The target is flavin reductase from Streptomyces.

Target sequence: MIRTARMRARNRMRMAGADGIKHLTTRTPTGVVTAFDAEARPWGATCVFIASVTHDPPTVLVTLSGASPTAGAALTVGEFALNVLPRGARATTELFASEAPDAFDRIDWTVPRDATGPHLHVDAQAVANCTILGHAFHGEQITFVAEVCRVLLKPTLLCGWLTASGDAA

Starting minibinder sequence: MEVVEKEVQGKLRIMMIDYDPRDKVKRAGAVLLEPDDPAFEDARRFGRAADAGDVAEARRIYREGRRRFPEVFAKFDPLRFD

This is the structural model for those sequences.
Amino acid sequence: MIRTARMRARNRMRMAGADGIKHLTTRTPTGVVTAFDAEARPWGATCVFIASVTHDPPTVLVTLSGASPTAGAALTVGEFALNVLPRGARATTELFASEAPDAFDRIDWTVPRDATGPHLHVDAQAVANCTILGHAFHGEQITFVAEVCRVLLKPTLLCGWLTASGDAA
Amino acid sequence: MEVVEKEVQGKLRIMMIDYDPRDKVKRAGAVLLEPDDPAFEDARRFGRAADAGDVAEARRIYREGRRRFPEVFAKFDPLRFD
Repeated sequence: MIRTARMRARNRMRMAGADGIKHLTTRTPTGVVTAFDAEARPWGATCVFIASVTHDPPTVLVTLSGASPTAGAALTVGEFALNVLPRGARATTELFASEAPDAFDRIDWTVPRDATGPHLHVDAQAVANCTILGHAFHGEQITFVAEVCRVLLKPTLLCGWLTASGDAA
Repeated sequence: MEVVEKEVQGKLRIMMIDYDPRDKVKRAGAVLLEPDDPAFEDARRFGRAADAGDVAEARRIYREGRRRFPEVFAKFDPLRFD
């Protein structure tokens, strides 16, 4: 049901039909977790789920497959980078969904100073350096709770849920 | 060569990542040391010297480290530091 300019008067709490769920669902950006293992081998995995939890200190939740070699690398070292992809980045999303061992031969990446993992500086619209605070296994998945140490943004793009540091390069 | 030297959750993280645009990134060596590892301070000094671009100091520390802590320092490329 399409509404016009009168929708602003409806800010009060009200009963909604099942399609009201669209107002409770934030669009979760597509993310790729990247990490170096203890031997400095690069790993990457497309996330099952990401969420920004708090802003002081800035904290994210990231869910990967529990069997993921990328999750194992991040857990062992204690850090990762979260690469937030633009909408429609299907090729990059699919490349890291498979966790192919040659993924880093097929994509541009860099290691800025103090990076917590490989940065997908060409394909990502934002990269967050993350240090793991804790983790939980649940079913066949693992979720990390991580502090965000630094966010790098492309100058022409905004990432709504990561935009607290709008002056980042 | 890109050098990462830092502490993560009390552990010493050193990575030396060799980059050649024609051949893609290649790893040159890495360690992850617990805070009570006897090589911790020697490895830290090595990583800091390498990160600062002080090649002579990095090579000096490397050679001493290969004698004192061979299993740790063998993880770095001898062609670059020996």

All structures and effects on binding described here are computed predictions, not experimental measurements.

## Variant 1: E5W/V8I/R13I

In the binder's first strand, Glu5 has no steady partner, while Val8 rests against target Gly78 and Glu79. Arg13, in the second strand, hydrogen-bonds to the backbone of target Asp37 and Ala38 and leans on Ala38 and Val77. With all three mutated, the modelled interaction gets much weaker, and no reliable binding mode emerges. Isoleucine cannot replace the arginine's hydrogen bonds, which is a plausible cause, though the mutations cannot be separated here.

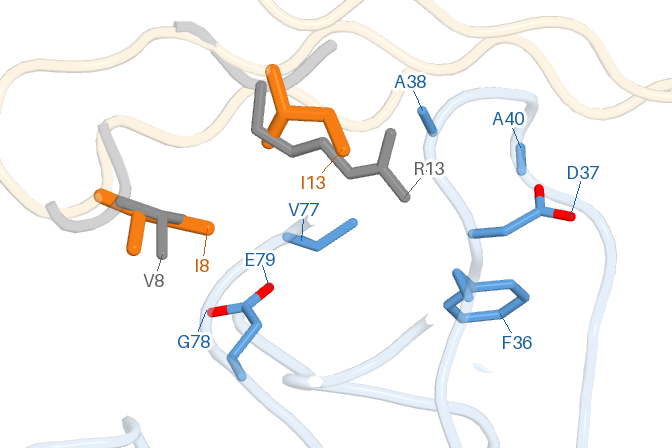
R13I and V8I laid onto the earlier pose near target Asp37, Ala38 and Val77 to Glu79, with old side chains gray, new ones orange and target residues blue. Here and below, any dashes link polar atoms that lie close in one sampled model; the text counts only contacts that most of the models share.

## Variant 2: V8I

This time only binder Val8, beside target Gly78 and Glu79, is mutated. The modelled interaction gets stronger, and V8I enters the baseline. Ile8 keeps both contacts and also reaches target Val77, so its extra carbon probably improves the hydrophobic fit. The previous loss therefore seems to involve E5W, R13I or both.

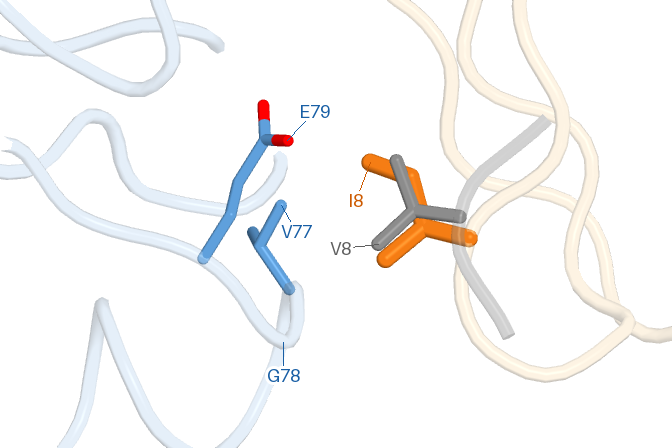
V8I beside target Val77, Gly78 and Glu79.

## Variant 3: V25P

Val25, in the binder's third strand, lies against target Trp109. Proline here makes the modelled interaction far weaker, and the binder can no longer be placed with confidence. Proline lacks an amide hydrogen and restricts the backbone, which might disturb the strand in this sequence, but there are no contacts to check that against.

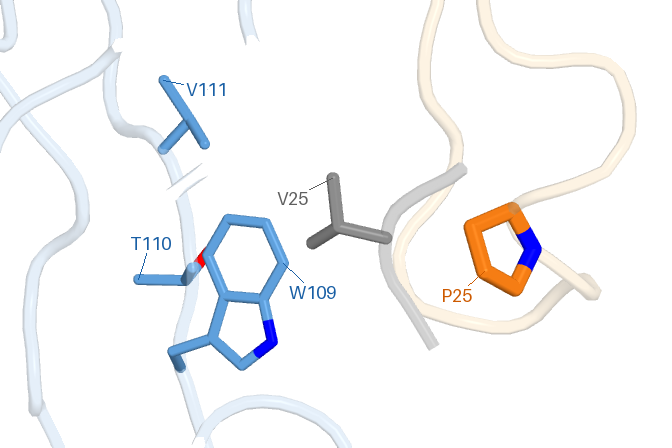
V25P laid onto the earlier pose, with target Trp109, Thr110 and Val111.

## Variant 4: I8H/K11S

Binder Ile8 covers target Val77 to Glu79, and Lys11, in the binder's second strand, donates a hydrogen bond to the backbone of target Thr76. The double mutation greatly weakens the modelled interaction and leaves no dependable pose. Histidine is more polar than isoleucine, and serine is probably too short for the lysine's hydrogen bond. Either could be responsible.

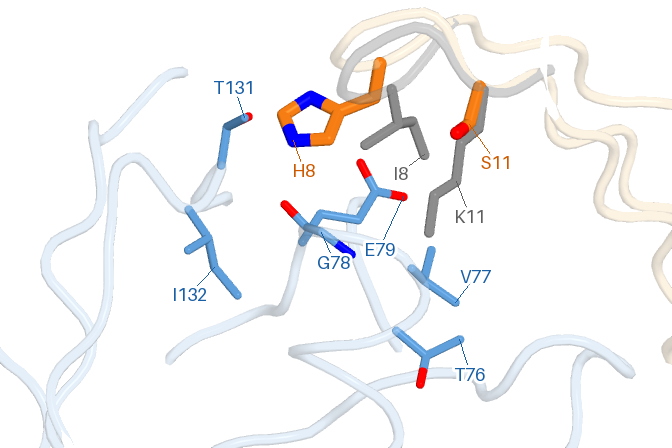
I8H and K11S laid onto the earlier pose, near target Thr76 to Glu79 and Ile132.

## Variant 5: M15F/D51Q

Met15, in the binder's second strand, sits against target Phe36 and Ala40, while Asp51, in its first helix, forms a salt bridge with target Arg113. The modelled interaction becomes much weaker, with no convincing placement of the binder. A rigid ring may not fit where flexible methionine does, and glutamine gives up the charge that pairs with arginine. The share of each is unknown.

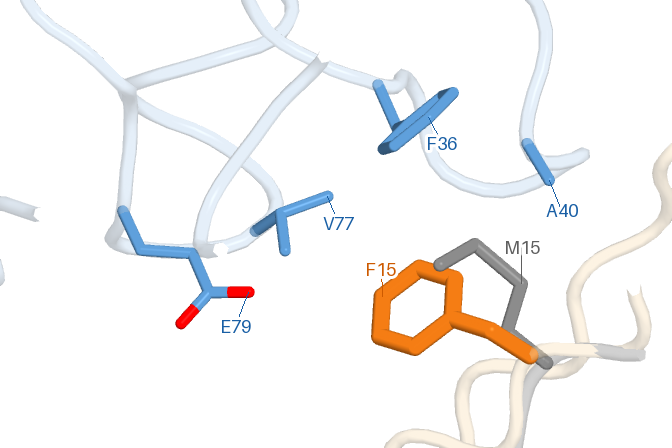
M15F laid onto the earlier pose, with target Phe36, Ala40, Val77 and Glu79.

## Variant 6: Q9V/V25Y

The binder's loop residue Gln9 hydrogen-bonds to the backbone of target Ile132, and its Val25 contacts target Trp109. Mutating both leaves the modelled interaction far weaker. Tyr25 does meet target Phe36 and Trp109 and bonds to the backbone of Ala40. However, Val9 only grazes target Ile132, and binder Arg13 loses its hold on target Ala38. The tyrosine's new contacts apparently cannot make up for those losses.

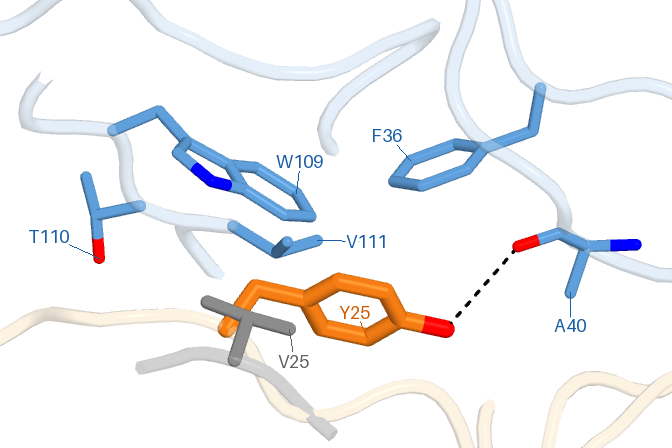
V25Y among target Phe36, Ala40 and Trp109 to Val111.

## Variant 7: R13L/Y19R/K24R

Binder Arg13 bonds to the backbone of target Asp37 and Ala38. Further along the same strand, Tyr19 hydrogen-bonds to target Thr110 and the backbone of Val111, while Lys24, in the third strand, just brushes target Asp105. The modelled interaction weakens sharply. The binder docks differently, with Leu13 on target Leu61, Arg19 skimming target Gln141, and Arg24 without a steady partner. Removing two hydrogen-bonding anchors together probably undermines the original arrangement.

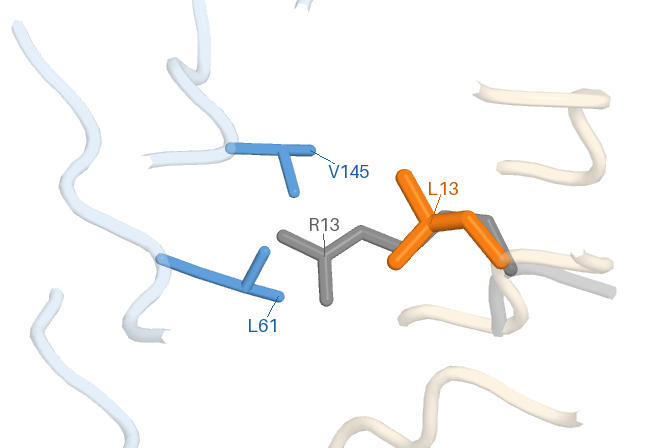
R13L with target Leu61 and Val145, the old binder laid onto the new pose.

## Variant 8: K11E/Y19F

Binder Lys11 bonds to the backbone of target Thr76, and binder Tyr19 to target Thr110 and Val111. The result is a much weaker modelled interaction. In another altered pose, Glu11 has no lasting contact and Phe19 lies against target Leu133, Gly134 and Val145. Glutamate cannot donate the lysine's hydrogen bond and phenylalanine lacks the tyrosine's hydroxyl, so either change could have released the binder from its site.

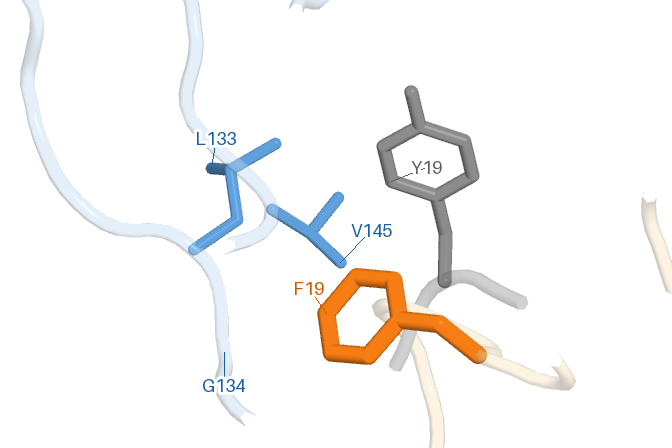
Y19F with target Leu133, Gly134 and Val145, the old binder laid onto the new pose.

## Variant 9: A28T

Ala28, in the binder's third strand, makes no steady contact with the target. With threonine there, the modelled interaction gets far weaker. Thr28 finds no partner either, and binder Arg13 stops packing against target Ala38. That small change does not readily explain so large a loss.

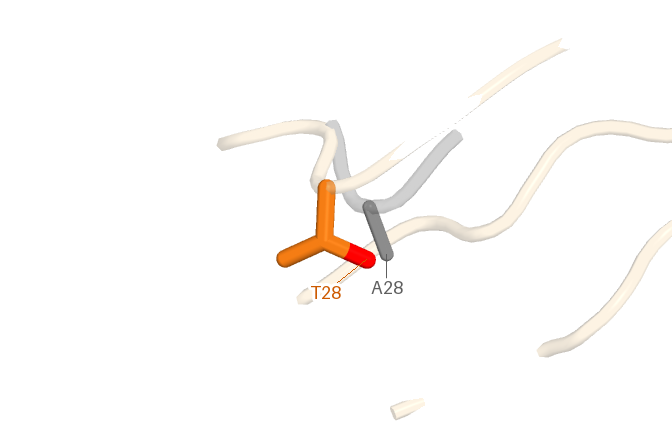
A28T, with no target residue close enough to be drawn.

## Variant 10: V25P/A28T/G29A

All three mutations fall in the binder's third strand, where Val25 touches target Trp109 and neither Ala28 nor Gly29 has a regular partner. The modelled interaction stays about the same, so the baseline still carries only V8I.

The contacts shift nonetheless. Pro25 meets target Trp109 and Thr110, Thr28 packs against target Ala40 and bonds to its backbone, and Ala29 grazes target Glu39 and Ala40. Binder Arg13 gains a salt bridge to target Glu79, and binder Lys24 engages target Phe104 and Trp109. In exchange, binder Ile8 leaves target Gly78 and Glu79, and binder Gln9 loses its hydrogen bond. Gains and losses seem to cancel, although V25P and A28T are each very costly alone.

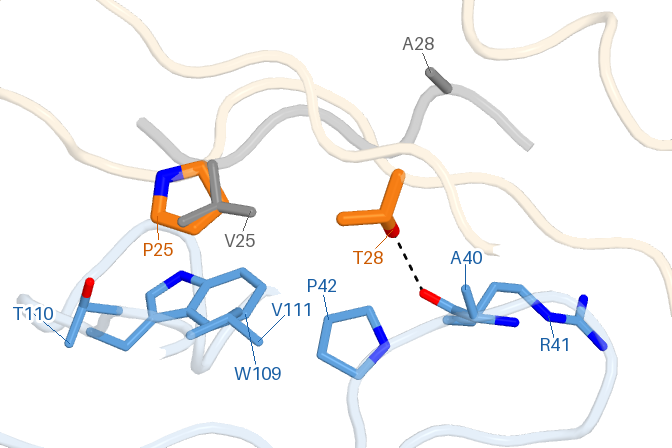
V25P and A28T near target Ala40 to Pro42 and Trp109 to Val111.

## Variant 11: V25P/R67A

The mutation of binder Val25, next to target Trp109, is now paired with one at Arg67, which sits in the binder's second helix with no steady target contact. This pair strengthens the modelled interaction, and the baseline becomes V8I/V25P/R67A. Pro25 lies against target Trp109 and Val111, and binder Lys24 settles against target Asp105. A proline ring suits such a nonpolar patch, yet V25P without R67A is strongly unfavorable. Ala67 has no target partner, so the contacts do not explain the rescue, which may act through the binder's own fold or charge.

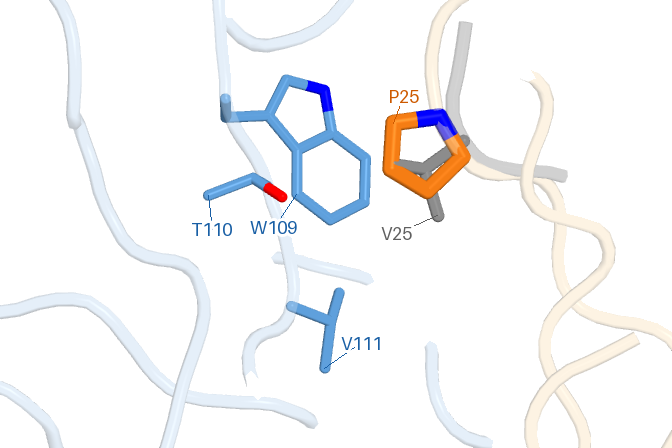
V25P beside target Trp109, Thr110 and Val111.

## Variant 12: P25I/A30M/L32S

Along the binder's third strand, Pro25 contacts target Trp109 and Val111, Ala30 rests on target Glu39 and Ala40, and Leu32 sits among target Ala38, Thr76 and Val77. Replacing all three makes the modelled interaction much weaker, and the pose becomes uncertain. Methionine may crowd the alanine's site, serine gives up the leucine's hydrophobic surface, and isoleucine changes the backbone's preferences. No single cause can be picked out.

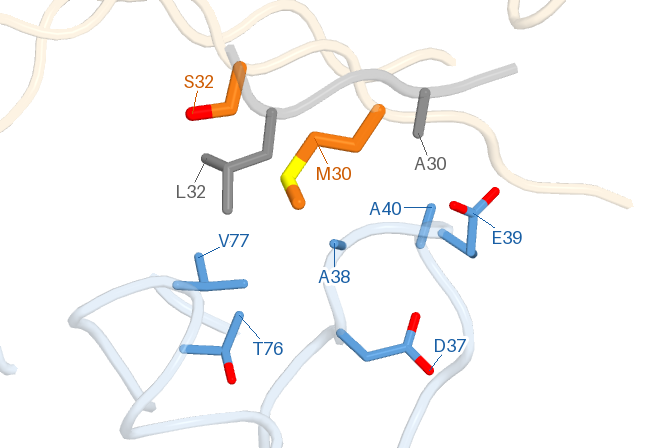
A30M and L32S near target Asp37 to Ala40, Thr76 and Val77.

## Variant 13: G29A

Binder Gly29 has no steady target contact. Adding a methyl group weakens the modelled interaction. Ala29 only brushes target Ala40, while binder Lys24 trades its packing on target Asp105 and its salt bridge to Asp108 for a backbone hydrogen bond at Asp105 and contact with Trp109. Binder Arg27 also loses its close approach to the like charge of target Arg41. The methyl may nudge the strand while adding little useful surface.

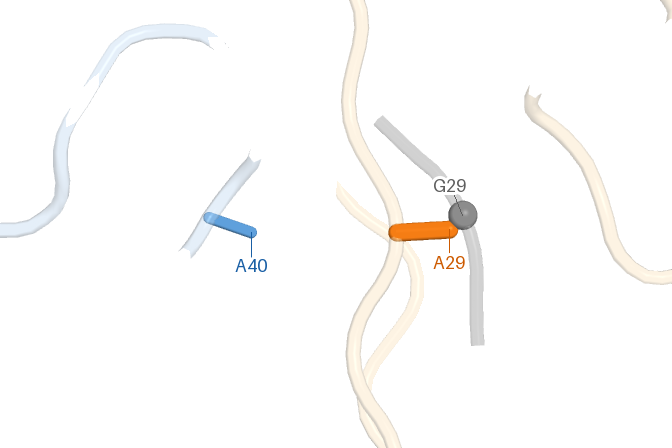
G29A beside target Ala40.

## Variant 14: A28T/G29A

Binder Ala28 and Gly29, both without regular target partners, are now mutated together on the proline-containing baseline. The modelled interaction comes out weaker. The pose shifts, with much the same exchange as in variant 10. Thr28 engages target Ala40, binder Arg13 pairs with target Glu79, and binder Lys24 bonds to the backbone of target Phe104 and Asp105. Meanwhile, binder Ile8 and Gln9 lose their contacts with target Gly78, Glu79 and Ile132. Drawing this part of the third strand in appears to cost contacts at the end of the first.

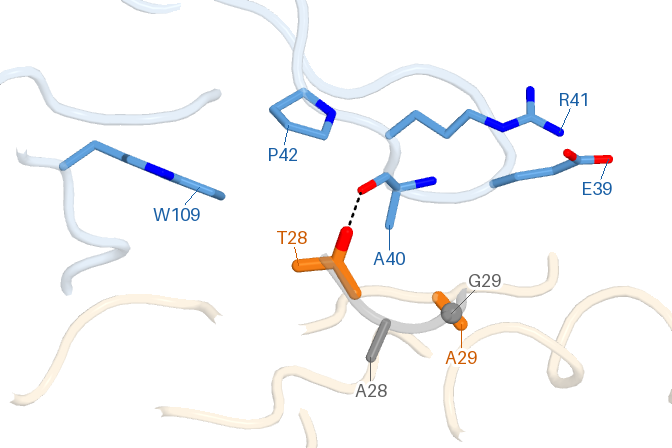
A28T and G29A near target Glu39 to Pro42 and Trp109, the old binder laid onto the new pose.

## Variant 15: D23G/R27M/D42T

Arg27, in the binder's third strand, lies against target Ala40 and Arg41, bringing two positive charges close. Asp23 in that strand and Asp42 in the binder's first helix have no steady target contacts. The modelled interaction gets stronger, and all three mutations join the baseline.

Met27 nestles against target Phe36, Ala40 and Trp109, Gly23 grazes that tryptophan, and Thr42 has no partner. Binder Pro25 adds target Thr110, while binder Lys24 bonds to the backbone of target Phe104 and Asp105, giving up its Asp105 packing and Asp108 salt bridge. Swapping a repulsive charge for hydrophobic packing is an attractive explanation, but R27M is not tested alone.

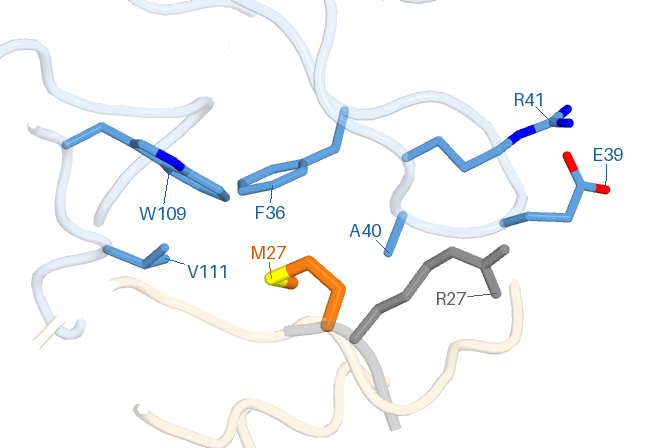
R27M among target Phe36, Ala40, Arg41 and Trp109.

## What the target wants

The best design is variant 15, which carries V8I/D23G/V25P/R27M/D42T/R67A. Its modelled interaction is much stronger than that of the starting design, and its interface is predicted with confidence.

Final sequence: MEVVEKEIQGKLRIMMIDYDPRGKPKMAGAVLLEPDDPAFETARRFGRAADAGDVAEARRIYREGRARFPEVFAKFDPLRFD

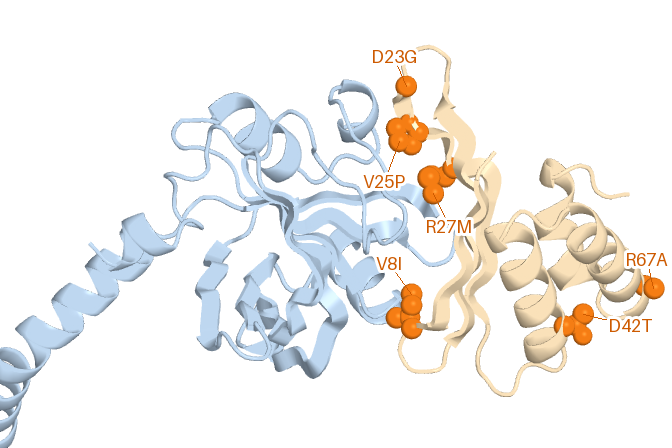
The whole final complex, with the target pale blue, the binder pale orange and side chains that differ from the start as orange spheres.

The predictions favor nonpolar binder side chains over two target patches. Ile8 and Leu32 cover the area around target Val77, and isoleucine in place of valine at position 8 is the only gain from a lone mutation. Binder Met15, Ile17, Pro25 and Met27 cover target Phe36, Ala40 and Trp109 to Val111, with the binder's small Ala30 alongside. Proline at 25 is favored only in company with R67A, and methionine at 27 is supported only together with D23G/D42T.

Around that packing, the predictions favor polar side chains that can hydrogen-bond to the target's backbone. Binder Gln9 reaches target Ile132, Lys11 reaches target Thr76, Arg13 target Asp37 and Ala38, Tyr19 target Val111, and Lys24 target Phe104, Asp105 and Ile107. Binder Asp51 supplies a negative charge for target Arg113.

The models disfavor stripping these polar groups, adding bulk at binder positions 15 and 30, or making 8 and 32 polar, although that evidence comes from combined mutations. They also favor leaving binder Ala28 and Gly29 small and, more tentatively, keeping positive charge away from target Arg41.